# Antibody side chains at an interface with FabZ

The target is FabZ from Flavobacteriaceae: MNVFTKKITDKDFIGKLIPQKAPFVMVDKLLHFEEKKVVAGLTISEENIFSQNNKFTAPGLIEHMAQTVALYTGYQFFLKEEKAPIGYIGAIKKAEIFELPLVGTELKTTATILHDIMGVTLVAIETECDGKIIAASEMKTVLAN

The starting antibody Fv, numbered sequentially along each chain: VH: QVQLQESGPGLVKPSETLSLTCTVSGFLVKDHAWHWVRQAPGKGLEWLGVIIFNGNLFYNTPFTSRLTISVDTSKNQFSLKLSSVTAADTAVYYCARIEQGAFKHWGQGTLVTVSS VL: EIVLTQSPDFQSVTPKEKVTITCRASQSISKYLHWYQQKPDQSPKLLIKHASTLVSGIPSRFSGSGSGTDFTLTINSLEAEDAATYYCQQNKKVPWTFGQGTKLEIK

The two are predicted to dock like this:
Amino acid sequence: MNVFTKKITDKDFIGKLIPQKAPFVMVDKLLHFEEKKVVAGLTISEENIFSQNNKFTAPGLIEHMAQTVALYTGYQFFLKEEKAPIGYIGAIKKAEIFELPLVGTELKTTATILHDIMGVTLVAIETECDGKIIAASEMKTVLAN
Amino acid sequence: QVQLQESGPGLVKPSETLSLTCTVSGFLVKDHAWHWVRQAPGKGLEWLGVIIFNGNLFYNTPFTSRLTISVDTSKNQFSLKLSSVTAADTAVYYCARIEQGAFKHWGQGTLVTVSS
Amino acid sequence: EIVLTQSPDFQSVTPKEKVTITCRASQSISKYLHWYQQKPDQSPKLLIKHASTLVSGIPSRFSGSGSGTDFTLTINSLEAEDAATYYCQQNKKVPWTFGQGTKLEIK
Repeated sequence: MNVFTKKITDKDFIGKLIPQKAPFVMVDKLLHFEEKKVVAGLTISEENIFSQNNKFTAPGLIEHMAQTVALYTGYQFFLKEEKAPIGYIGAIKKAEIFELPLVGTELKTTATILHDIMGVTLVAIETECDGKIIAASEMKTVLAN
Repeated sequence: QVQLQESGPGLVKPSETLSLTCTVSGFLVKDHAWHWVRQAPGKGLEWLGVIIFNGNLFYNTPFTSRLTISVDTSKNQFSLKLSSVTAADTAVYYCARIEQGAFKHWGQGTLVTVSS
Repeated sequence: EIVLTQSPDFQSVTPKEKVTITCRASQSISKYLHWYQQKPDQSPKLLIKHASTLVSGIPSRFSGSGSGTDFTLTINSLEAEDAATYYCQQNKKVPWTFGQGTKLEIK
């Protein structure tokens, strides 16, 4: 039974859940968490390293999706008070980018765990902006050790 | 050095609420997750639930309707309330903290007897 | 919920003997299995973490092995002070669960 009732928006805490450090952090909110699902947020700033010409770039969206998956693992291990193992992206499949969001907008990304077998996790990921799906992908992630 | 100490009434009447407090020294409650575990006389250990600094929590399935765990950061304490108790809730109650995946730190335990 | 089943429930043993206690998980828990010793009227004491890592200050006669679903706690050359109840516990998946316990007594 998981009772996730309070969003987490403390950037220092969020940063501790993932391996990336400033300026490479592409998630700033944990909006929801449950056994097979995580929802992350990002407010797109002009100063973001993946912002260009007033838009967030395709590599930035892919990194944001990857870090959403990392956030799921980081929070899962935080609840255990265990050190999170190192995770790698083994494959990115079905990556589709329908729209590049503008600086100043907020992303909402949902990652759903489809399979988790022997440290290999298959994840479906959708990114929304203003209630519209703007990107989607499937990722395989691998935990070392 | 981390120390955990349970306190509260040792006797509770059936149908009433069992209430315990764990006082923490050596660490700040806001920096960790905090657990309650119990053990009925002559029986094994049973995990009750956990709370983290922001109030997010997880209860073991049999207790979801009766159990409330809370944190008071100003007093460096966390608490347990178990409503509608019966004789089956008679147990030694431990507060505990995990370190590197395992329960390293335990309170001394306090016996709560549910009896008329 | 992950159920941990220990074996045996009870064992009467002679000092200096090798003692083996098993813990079987209802599904794979990788290495996320821990062993505790509990003496009468005391809090549990952590012995082994992550299946096989001996906790600092615990005598080397204690060891743990296993991964996945089958785990073993071994006491090489039992001492009188080792009379206690032993529990396994998993933290792979919430809710955290304990085995039912194994009581060791000295003959």

All structures and binding outcomes here are computed, not measured.

## Contacts around target K6 and E81

The first candidate adds heavy-chain G55E and light-chain H34W to the template, meaning the best design so far. As a result, predicted affinity is lost. Heavy-chain G55 only grazes target K6, as light-chain H34 does target E82. Larger side chains may not fit, but the candidate has no reliable pose to show this.

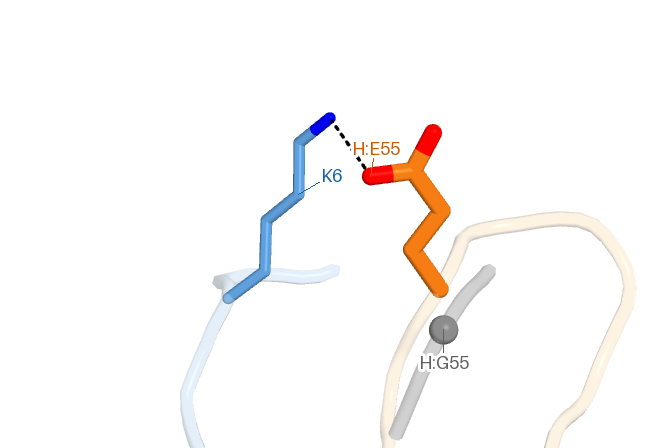
Heavy-chain G55E near target K6, with the old side chain gray, the new orange and the target blue. These views use one predicted model apiece and draw its polar contacts as dashes; only those that persist from model to model count as bonds in the text.

For heavy-chain N56D and Q100R, the prediction is weakened binding. In the template, N56 rests on target F4 and hydrogen-bonds to the backbone of target T5 and K6, while Q100 skims target E81 and E82. Aspartate lacks asparagine's hydrogen-bond donor, but with the new pose uncertain, neither edit can be blamed.

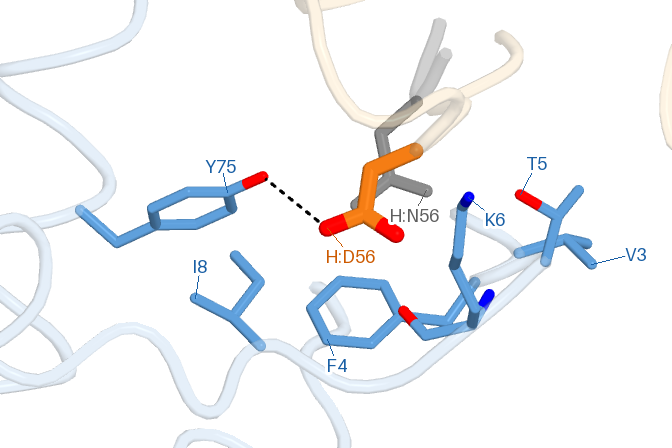
Heavy-chain N56D near target F4, T5 and K6.

Built from the same template, the heavy-chain H32N and I98N candidate is the weaker predicted binder. H32 brushes target E81 and I98 lies against it. Neither asparagine can be placed reliably, though losing isoleucine's packing is a plausible cost.

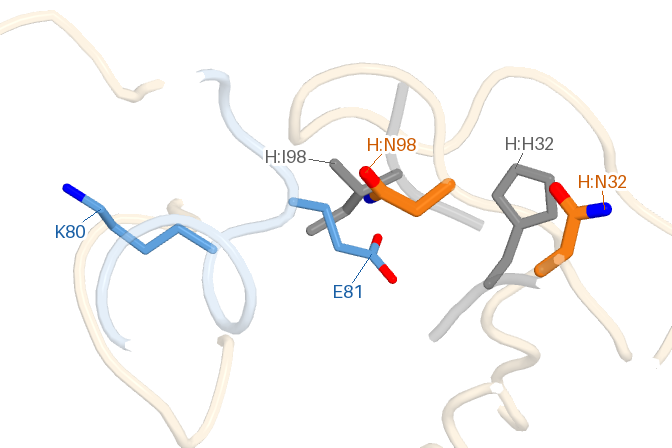
Heavy-chain I98N and H32N near target K80 and E81.

## The light chain and target L79 to E82

The candidate with light-chain K92D and W96R is expected to bind far more strongly, and it becomes the template. K92 hardly meets target K80, a like charge, whereas D92 forms a salt bridge and a backbone hydrogen bond with it. W96 leans on target K80, whereas R96 hydrogen-bonds to the backbone of target L79 and forms a salt bridge with target E81.

Complementary charges probably outweigh the lost contacts of heavy-chain F58 with target N2 and light-chain N91 with target E82, although each edit's share is unknown.

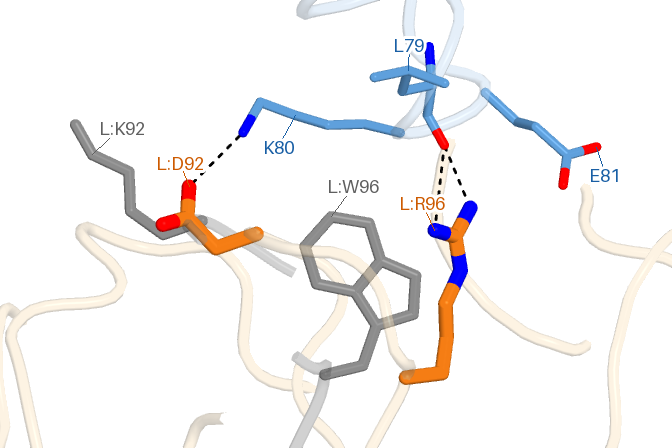
Light-chain W96R and K92D with target L79, K80 and E81.

Heavy-chain Q100R with light-chain R96D would seem to leave predicted affinity far lower. Q100 only skims target E81 and E82, but R96 bonds to target L79 and E81. No dependable pose emerges; repulsion between the new aspartate and target E81 is one possible cause.

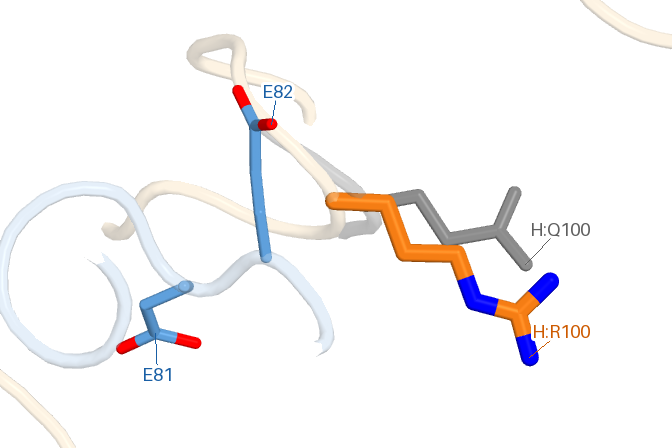
Heavy-chain Q100R near target E81 and E82.

As a result of heavy-chain F58N and light-chain N91R, much predicted affinity is lost. F58 sits against target V3 and L79, and N91 hydrogen-bonds to the backbone of target K80. The new arrangement is uncertain, but the edits may remove a hydrophobic contact and crowd a polar one.

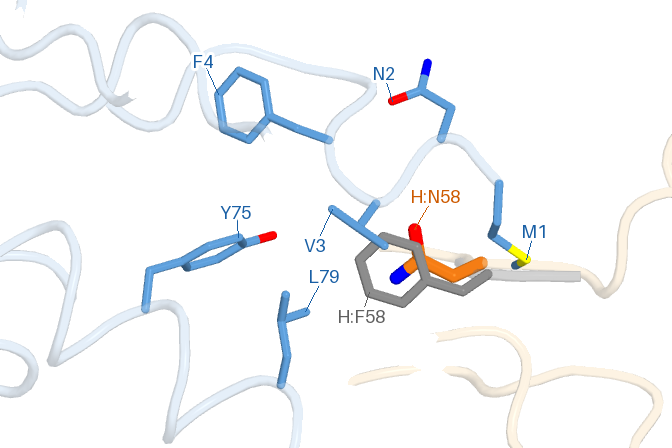
Heavy-chain F58N, laid onto the template's pose, near target V3 and L79.

For light-chain Y32I alone, the computed verdict is weaker binding. Tyrosine spans target K80 and E82, while isoleucine reaches only K80. A broad ring apparently covers these side chains better than a short, branched group.

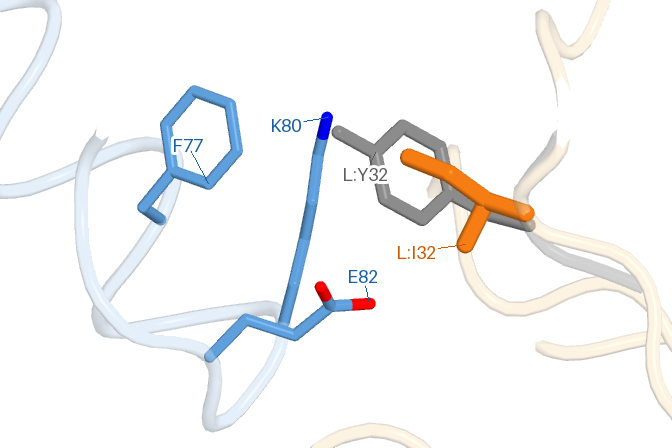
Light-chain Y32I with target F77, K80 and E82.

## CDR-H2 and the neighboring charged patch

The heavy-chain I52F candidate is the stronger predicted binder and replaces the template. Isoleucine contacts only target F78, while phenylalanine extends to target L79 and E81 too. Because the edit stands alone, the gain belongs to it, most likely through wider packing.

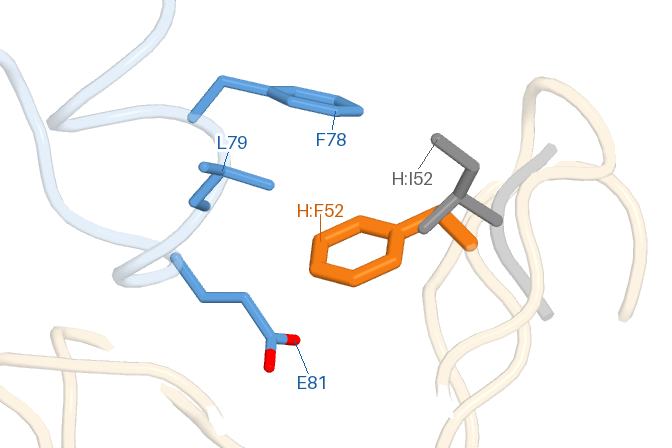
Heavy-chain I52F with target F78, L79 and E81.

The light-chain N91D and D92S candidate is expected to bind far more weakly. Position 91 trades its hydrogen bond to the backbone of target K80 for contact with target E82, putting two negative charges together. S92 loses the salt bridge and backbone hydrogen bond to target K80, and light-chain Y32 also leaves that lysine. Both charge changes look unfavorable.

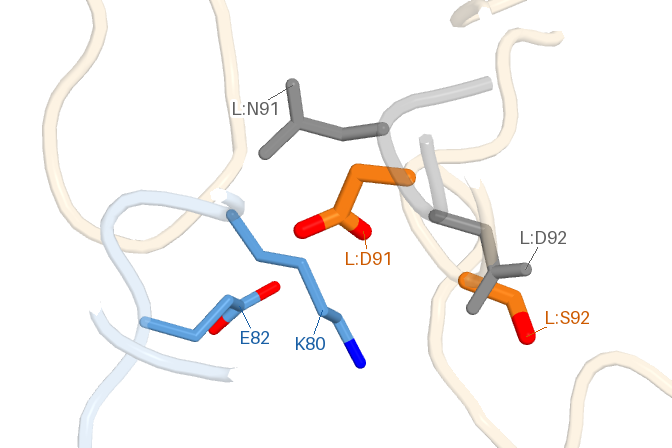
Light-chain N91D and D92S with target K80 and E82.

It would seem that heavy-chain N54E with light-chain D92N lowers modelled affinity. N54 touches target F13; E54 instead meets target I8 and F78 and hydrogen-bonds to target Y75. Heavy-chain N56 gains bonds to the target backbone, while light-chain V94 and P95 leave target M1. N92 still hydrogen-bonds to target K80 but forms no salt bridge, a loss that may outweigh the added contacts.

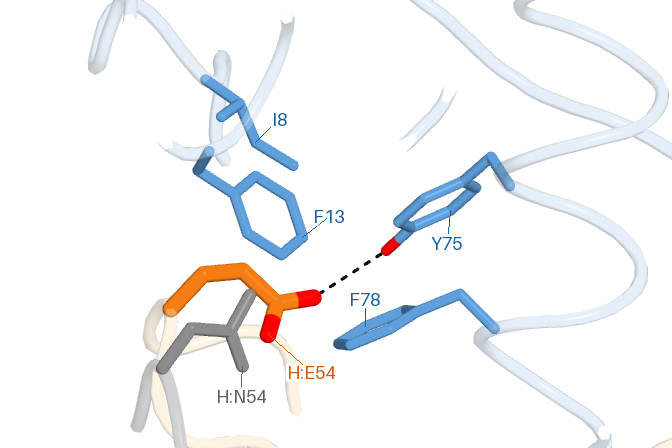
Heavy-chain N54E with target I8, F13, Y75 and F78.

With heavy-chain Q100Y and light-chain Y32L, predicted affinity falls. Position 100 goes from skimming target E81 and E82 to resting on target K83. L32 keeps target K80 but loses E82, and light-chain D92 loses its backbone hydrogen bond to target K80. The resemblance to Y32I suggests that the missing ring matters.

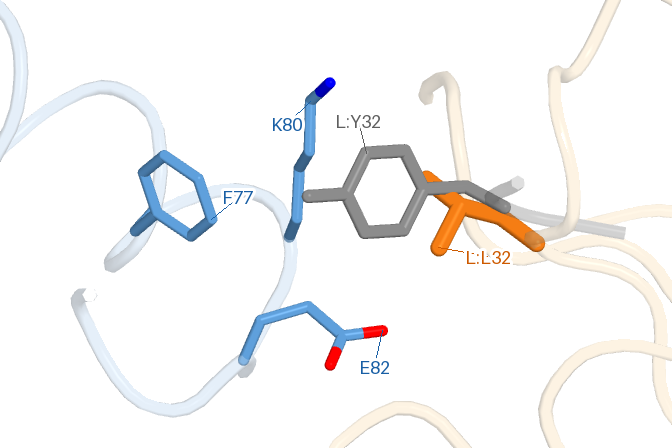
Light-chain Y32L with target F77, K80 and E82.

For heavy-chain N54D and light-chain D92K, the prediction is greatly weakened binding. D54 keeps target F13, adds target I8 and F78, and hydrogen-bonds to target Y75. However, K92 gives up both bonds to target K80, and light-chain Y32 loses its contact there. Reversing a well-paired charge probably costs more than the extra packing returns.

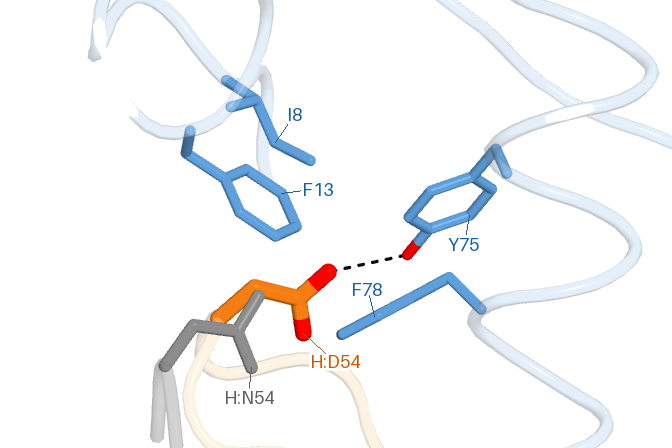
Heavy-chain N54D with target I8, F13, Y75 and F78.

The candidate built with heavy-chain F53M and light-chain R96A is predicted to bind about as well as the template, which stays in place. F53 lies against target F13 and F78, whereas M53 only grazes F78. A96 loses arginine's bonds to target L79 and E81. The contacts do not explain this tolerance, which cautions against treating every salt bridge as essential.

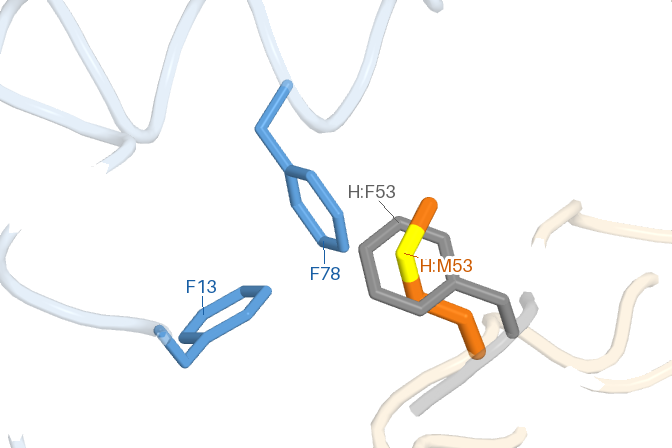
Heavy-chain F53M with target F13 and F78.

## Contacts from target Y75 to E82

The heavy-chain H35K and light-chain H50R candidate is expected to bind far more weakly. H35 hydrogen-bonds to target E81, and H50 both packs against and hydrogen-bonds to target E82. Positive charges might seem suited to glutamates, but these longer side chains may not fit, and no trustworthy pose results.

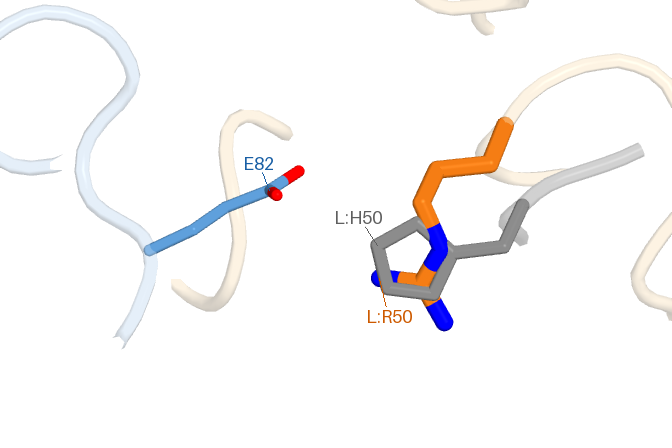
Light-chain H50R near target E82.

Heavy-chain F53L and N56E appear to leave predicted affinity higher, and both enter the template. L53 keeps target F78 while releasing F13. N56, by now only brushing target K6 and Y75, gives way to a glutamate that packs against Y75 and hydrogen-bonds to it. Light-chain N91 also gains a hydrogen bond to target E82. Glutamate's reach may help, though neither edit is tested alone.

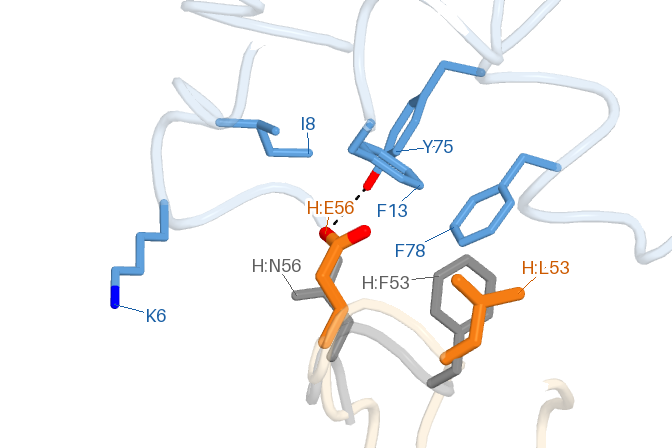
Heavy-chain N56E and F53L with target K6, F13, Y75 and F78.

As a result of heavy-chain F52H and I98M, predicted affinity drops sharply. H52 still meets target F78, L79 and E81, and M98 still meets E81, so the direct contacts explain little. A more polar ring may suit this largely hydrophobic spot poorly. Elsewhere, heavy-chain E56 loses packing with target Y75, and light-chain Y32 and N91 lose contacts with target K80 and E82, respectively.

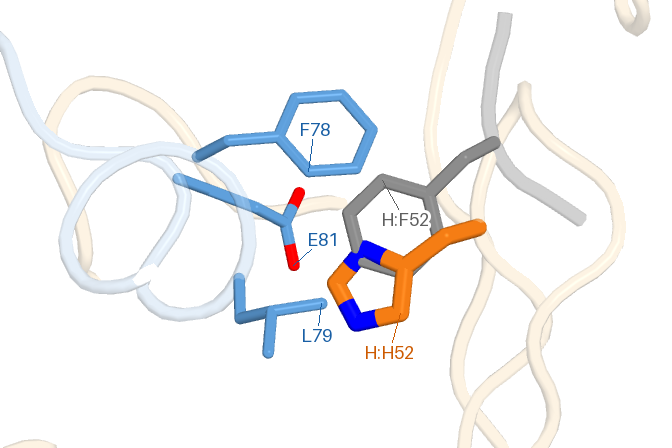
Heavy-chain F52H with target F78, L79 and E81.

## The whole interface

The best design carries heavy-chain I52F, F53L and N56E with light-chain K92D and W96R. Its interface is modelled with confidence, and it is predicted to bind far more strongly than the start.

Its sequence: VH: QVQLQESGPGLVKPSETLSLTCTVSGFLVKDHAWHWVRQAPGKGLEWLGVIFLNGELFYNTPFTSRLTISVDTSKNQFSLKLSSVTAADTAVYYCARIEQGAFKHWGQGTLVTVSS VL: EIVLTQSPDFQSVTPKEKVTITCRASQSISKYLHWYQQKPDQSPKLLIKHASTLVSGIPSRFSGSGSGTDFTLTINSLEAEDAATYYCQQNDKVPRTFGQGTKLEIK

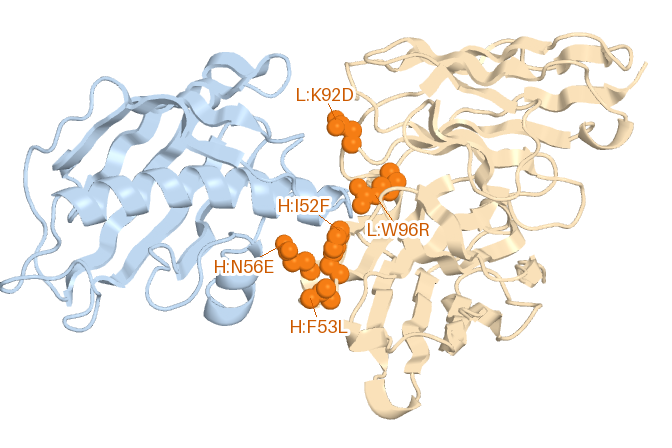
The final complex, with the target pale blue, the binder pale orange and side chains that differ from the start as orange spheres.

The predictions favor a binder centered on target F78 to E82. Single edits support aromatic rings at two positions: phenylalanine at heavy-chain 52, over target F78, L79 and E81, and tyrosine at light-chain 32, across target K80 and E82. Paired edits point to aspartate at light-chain 92, opposite target K80, and to leucine at heavy-chain 53 together with glutamate at 56, against target F78 and Y75. Light-chain 96 accommodates arginine but may not require it.

More tentatively, the predictions favor keeping heavy-chain F58 and I98 for packing, and heavy-chain H35 and light-chain H50 and N91 for hydrogen bonds. They disfavor removing the negative charge at light-chain 92, placing acids beside target E81 and E82, and exchanging the compact polar residues around those glutamates for long basic ones.